# Reshaping a minibinder for RnfH

The starting design is a 71-residue, three-helix minibinder that lays its first helix across the strands and loops of RnfH from Haemophilus influenzae. All structures and binding effects here come from computation rather than measurement.

Target sequence: MNQINIEIAYAFPERYYLKSFQVDEGITVQTAITQSGILSQFPEIDLSTNKIGIFSRPIKLTDVLKEGDRIEIYRPLLADPKEIRRKRAAEQAAAKDKEKGA

Starting design: SEEEEEEEERLFLMRAYHVFNMGKNAIRRGYDVEELMRRLDRLRAEAPSPDFAPVVEEFMRRARELRRELQ

Predicted starting complex, target first:
Amino acid sequence: MNQINIEIAYAFPERYYLKSFQVDEGITVQTAITQSGILSQFPEIDLSTNKIGIFSRPIKLTDVLKEGDRIEIYRPLLADPKEIRRKRAAEQAAAKDKEKGA
Amino acid sequence: SEEEEEEEERLFLMRAYHVFNMGKNAIRRGYDVEELMRRLDRLRAEAPSPDFAPVVEEFMRRARELRRELQ
């Protein structure tokens, strides 16, 4: 009976998908994604593997949406956190050496 | 554990890339760059360790550069 307005977002390096939907109050994250048709449009999206959030916070597919929520579907990460830490440690070590030399 | 810490770090990076990509493309359509900067600043403060703040800082730099190019 009551309708709410939500958005679904899926971002690429050079473009993004963002659409607004009117859905029934009480809808879950999973049902909203399924009803939107986004999974047919982007077959690479797999709800069992893609991480999902609302305004950059994790949520569950079973969570109930509220008026104005934006579902954000995250692309798989290619960057390695260990590699980022290694680079930062090397940069900090190099900076420390220069401070000692100065 | 190391595995749990790495998973949290992966999620943080996924969120950062999403926020930057959404905002970058929205700015090209005239969306407010200050909104993007505010979101990136919040993410920087939420970094799981100091090692990941520079990733977000680079996104902030790129967003300001894009604003100048479109002005």

Along helix 1, binder Leu11, Met14 and His18 gather around target Tyr74, while binder Asn25 meets the loop at target Phe12. Helix 2 pairs Arg39 with target Glu72, and helix 3 rests against a basic target helix. Each mutant is compared with its parent, the best design so far.

## Glu5 to Arg, Met14 to Glu

Q: What happens when binder Glu5 becomes Arg and Met14 becomes Glu?

A: The pair is predicted to be neutral, so the parent stays. Glu5 has no stable partner, while Met14 touches target Lys51, Tyr74, Pro76 and Leu77. The mutant cannot be placed reliably, leaving its contacts unknown.

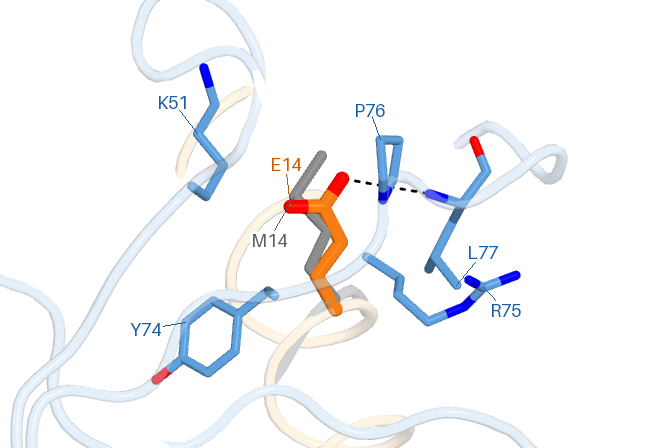
Met14 to Glu (old side chain gray, new orange) near target Lys51, Tyr74 and Leu77 (blue). In every panel, a dashed line is a polar contact in that particular model; the text follows the consensus of the predictions, so the two can differ.

## Glu2 to Tyr

Q: How does Tyr fare at the start of helix 1?

A: It too is predicted to be neutral and is dropped. Glu2 only grazes target Lys82, and the mutant's placement is too uncertain to interpret.

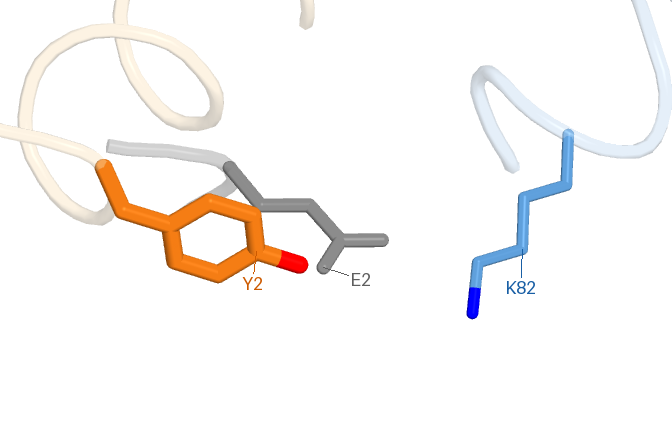
Glu2 to Tyr beside target Lys82.

## Met22 to Leu

Q: What does a branched side chain do late in helix 1?

A: The predicted effect is positive, making this the new parent. Met22 touches target Ala9, Ala11 and Tyr16, whereas Leu22 keeps only Tyr16, so the contacts do not explain the gain.

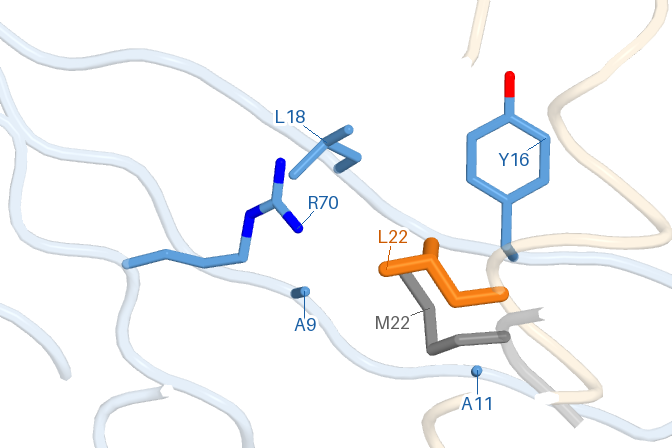
Met22 to Leu near target Ala9, Ala11 and Tyr16.

## Glu5 to Arg, His18 to Phe, Ala26 to Met, Arg29 to Glu

Q: How do these helix 1 substitutions fare together?

A: They are predicted to be beneficial, and all carry forward. Phe18 keeps histidine's contacts with target Ala9, Glu72 and Tyr74 and adds Tyr10, Ala11 and Ile73, suggesting that a nonpolar ring covers these strands better.

Binder Met26 extends to target Leu18, and binder Glu29 gains a hydrogen bond to target Tyr16. Binder Arg5 sits near target Arg85, a possible repulsion. No single substitution can take the credit.

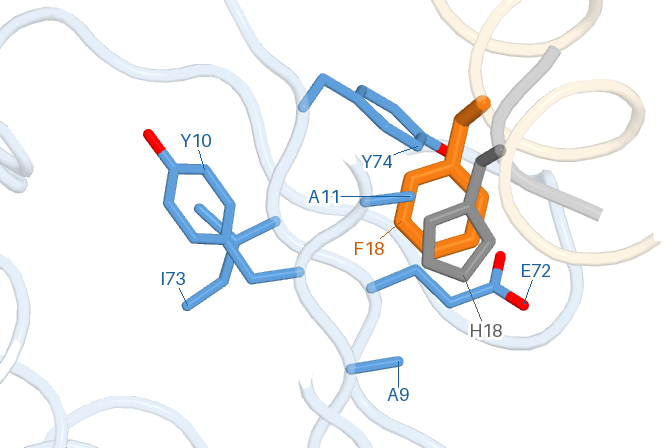
His18 to Phe against target Ala9 through Ala11 and Glu72 through Tyr74.

## Met14 to Glu, Met26 to Arg

Q: What if these binder methionines become charged?

A: The predicted effect is positive, and both substitutions join the parent. Glu14 retains methionine's neighbors while adding a salt bridge to target Lys51 and a hydrogen bond to the backbone of target Leu77. Arg26 still lies against target Tyr16 and Leu18, though near the like-charged Arg70.

The new polar bonds plausibly help. However, Glu14 also appears in the earlier neutral pair, so the gain may depend on context or on Arg26.

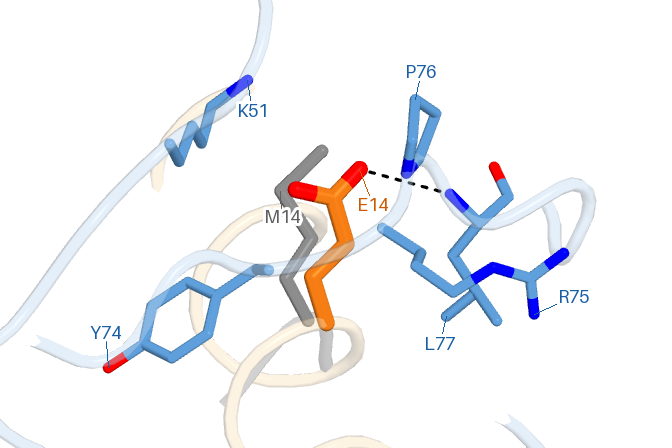
Met14 to Glu among target Lys51, Tyr74, Pro76 and Leu77.

## Leu11 to Trp, Arg39 to Gln

Q: What comes of a bigger side chain on helix 1 and an uncharged one on helix 2?

A: The combination is predicted to be deleterious and is discarded. Trp11 meets target Lys51, Pro58 and Tyr74, just as leucine does. Gln39 loses arginine's salt bridge to target Glu72 and hydrogen bond to target Ser56. This mutant alone cannot separate added bulk from lost bonds.

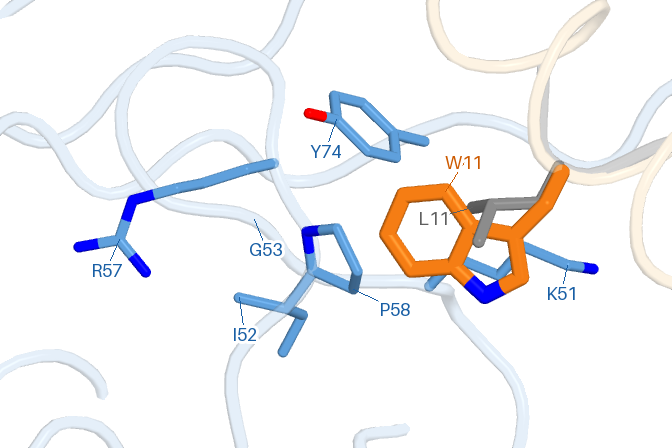
Leu11 to Trp near target Lys51, Pro58 and Tyr74.

## Phe52 to Glu

Q: How does an acid compare with an aromatic ring on helix 3?

A: The swap is predicted to be neutral, leaving the parent unchanged. Phe52 leans on target Pro81, Ile84 and Arg85, while Glu52 finds no lasting partner. New contacts elsewhere, including binder Arg10 with the backbone of target Leu77, may compensate.

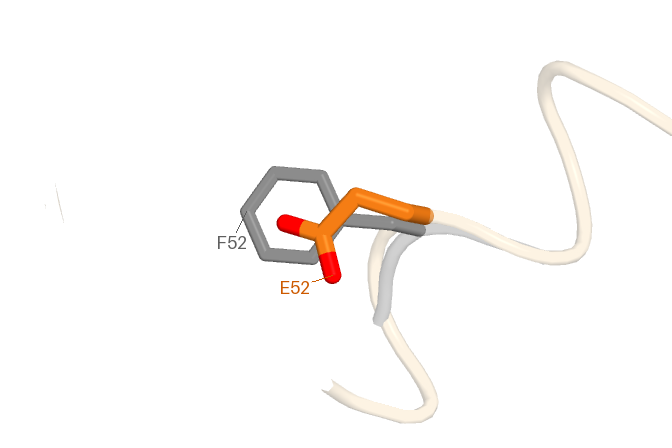
Phe52 to Glu, with the old binder overlaid on the new pose and no target residue close enough to draw.

## Arg5 to Asp, Tyr17 to Val, Phe18 to Asn, Lys24 to Tyr

Q: What follows from these changes along helix 1?

A: Their predicted effect is negative, and none is kept. Asn18 bonds to the backbone of target Arg75 but, of phenylalanine's strand contacts, retains only Tyr74. Tyr24 loses lysine's hydrogen bond to the backbone of target Pro13. Val17 still touches target Leu77, and Asp5 has no regular partner. Reduced strand coverage is a plausible cause, though it is not isolated.

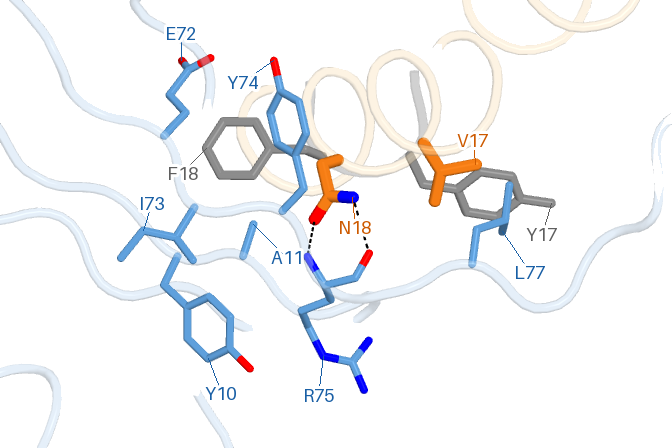
Phe18 to Asn and Tyr17 to Val near target Tyr74, Arg75 and Leu77.

## Leu22 to Val, Asn25 to Tyr

Q: What if binder position 22 shrinks while position 25 grows?

A: This is predicted to be strongly deleterious, so the parent stands. Leu22 touches target Tyr16, and Asn25 hydrogen-bonds to the backbone of target Phe12 and Pro13. A bulky ring may be unable to replace that small amide, but the mutant has no dependable pose to check.

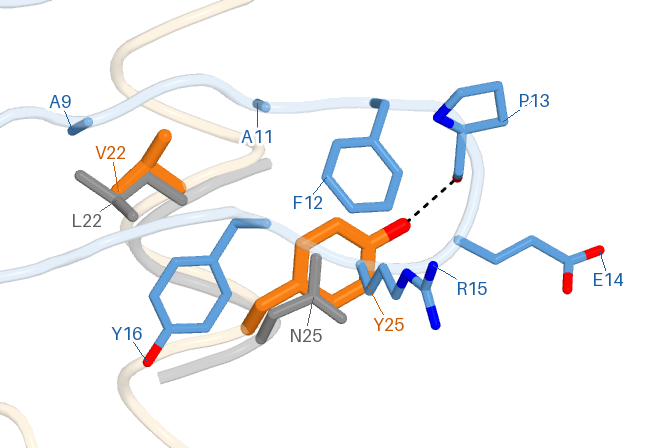
Asn25 to Tyr and Leu22 to Val near target Phe12, Pro13 and Tyr16.

## Arg39 to Gln

Q: What does this helix 2 substitution do alone?

A: It is predicted to be neutral and is not adopted. The bonds to target Ser56 and Glu72 vanish, perhaps offset by less repulsion from target Arg70 and a new salt bridge from binder Glu46 to target Arg57. This suggests that binder Trp11, alone or in combination, drives the earlier pair's decline.

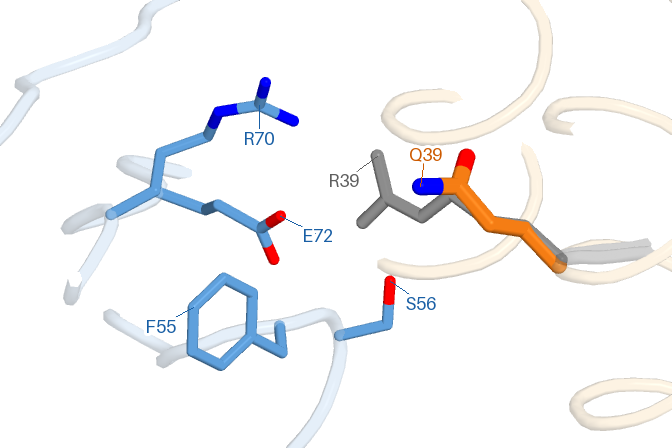
Arg39 to Gln near target Ser56, Arg70 and Glu72.

## Glu14 to Tyr, Arg15 to Ile

Q: How do more hydrophobic residues fare midway along helix 1?

A: The predicted effect is slightly negative, and the parent remains. Tyr14 stays against target Pro76 and Leu77 but gives up glutamate's salt bridge and hydrogen bond. Ile15 keeps arginine's neighbors without bonding to the backbone of target Ser56. These polar losses may explain the dip.

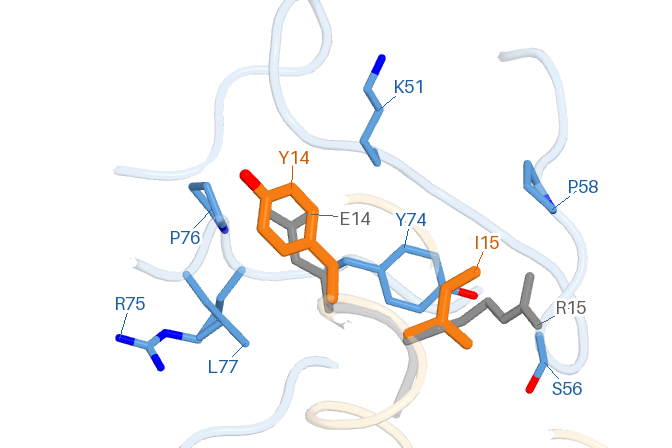
Glu14 to Tyr and Arg15 to Ile near target Lys51, Ser56 and Leu77.

## Glu6 to Asp, Phe18 to Tyr, Asn25 to Tyr, Phe52 to Ile

Q: What results from these changes across helices 1 and 3?

A: A large negative effect is predicted, and the mutant is set aside. In the parent, Glu6 pairs with target Lys82 and Arg85, Phe18 covers the strands, Asn25 holds the loop and Phe52 meets the target helix. The new contacts cannot be assigned. Tyr25 appears in both steep declines, making it a suspect, although it is never tested alone.

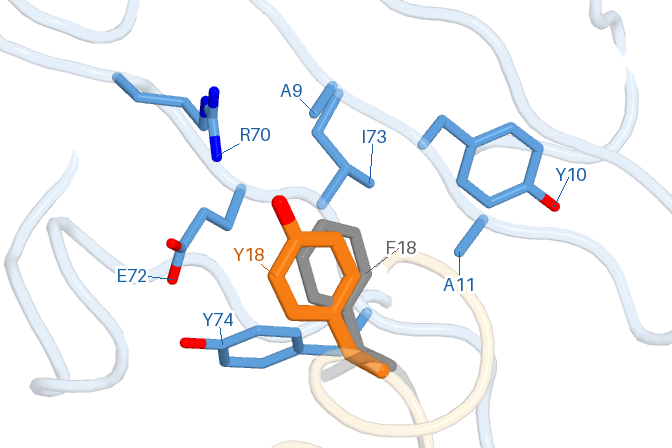
Phe18 to Tyr near target Ala9, Glu72 and Tyr74.

## Arg39 to Asn, Asp51 to Gln

Q: What happens when amides replace charges on helices 2 and 3?

A: The pair is predicted to be deleterious and is not retained. Asn39 loses arginine's bonds to target Ser56 and Glu72, while Gln51 touches target Arg88 without aspartate's salt bridge. Since Gln39 loses the same bonds with little effect, the cost may lie with Gln51 or asparagine's shorter reach.

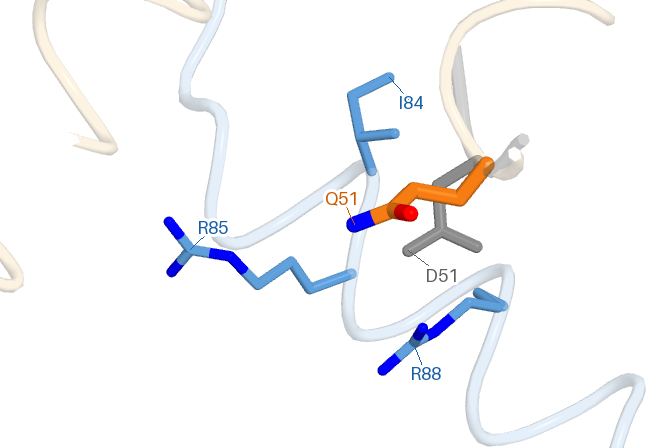
Asp51 to Gln near target Ile84, Arg85 and Arg88.

## Arg15 to Met

Q: How does Met compare at binder position 15?

A: The prediction is neutral, so Arg15 stays. Met15 still touches target Ser56 and Tyr74 but loses Pro58 and the backbone hydrogen bond to Ser56, suggesting that this bond is dispensable.

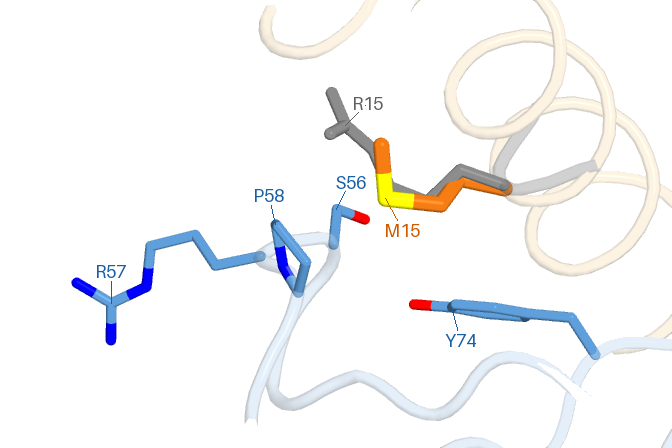
Arg15 to Met near target Ser56, Pro58 and Tyr74.

## The final design

The best design carries Glu5 to Arg, Met14 to Glu, His18 to Phe, Met22 to Leu, Ala26 to Arg and Arg29 to Glu. Together they are predicted to be strongly beneficial relative to the start, with moderate confidence in the modelled interface.

Final design: SEEEREEEERLFLERAYFVFNLGKNRIREGYDVEELMRRLDRLRAEAPSPDFAPVVEEFMRRARELRRELQ

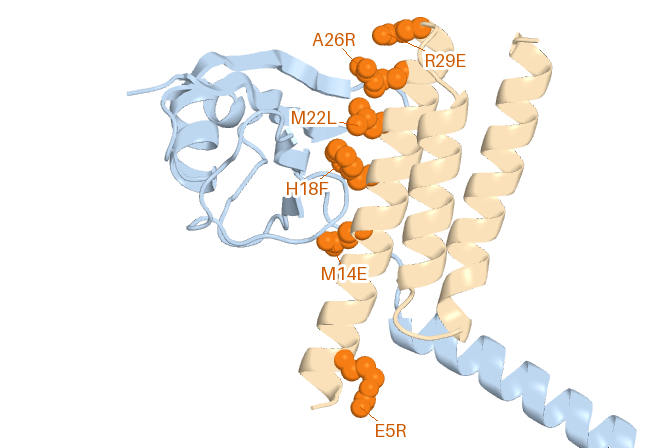
The final complex, with the target pale blue, the binder pale orange and substituted side chains as orange spheres.

## What RnfH wants from a binder

The predictions favor a long helix combining nonpolar coverage with well-placed polar groups. On the binder, that means Leu11 and Phe18 around target Tyr74, Glu14 beside target Lys51, Leu22, Arg26 and Glu29 around target Tyr16, and a small amide at position 25 for the loop backbone. Acidic residues such as binder Glu6 and Asp51 complement the basic target helix. Most of these preferences are inferred from grouped substitutions.

Binder positions 15, 39 and 52 each tolerate the single substitution tried. The predictions argue against combinations that put Trp at 11, shrink Phe18 to Asn, remove the charges at both 39 and 51 or, above all, put Tyr at 25.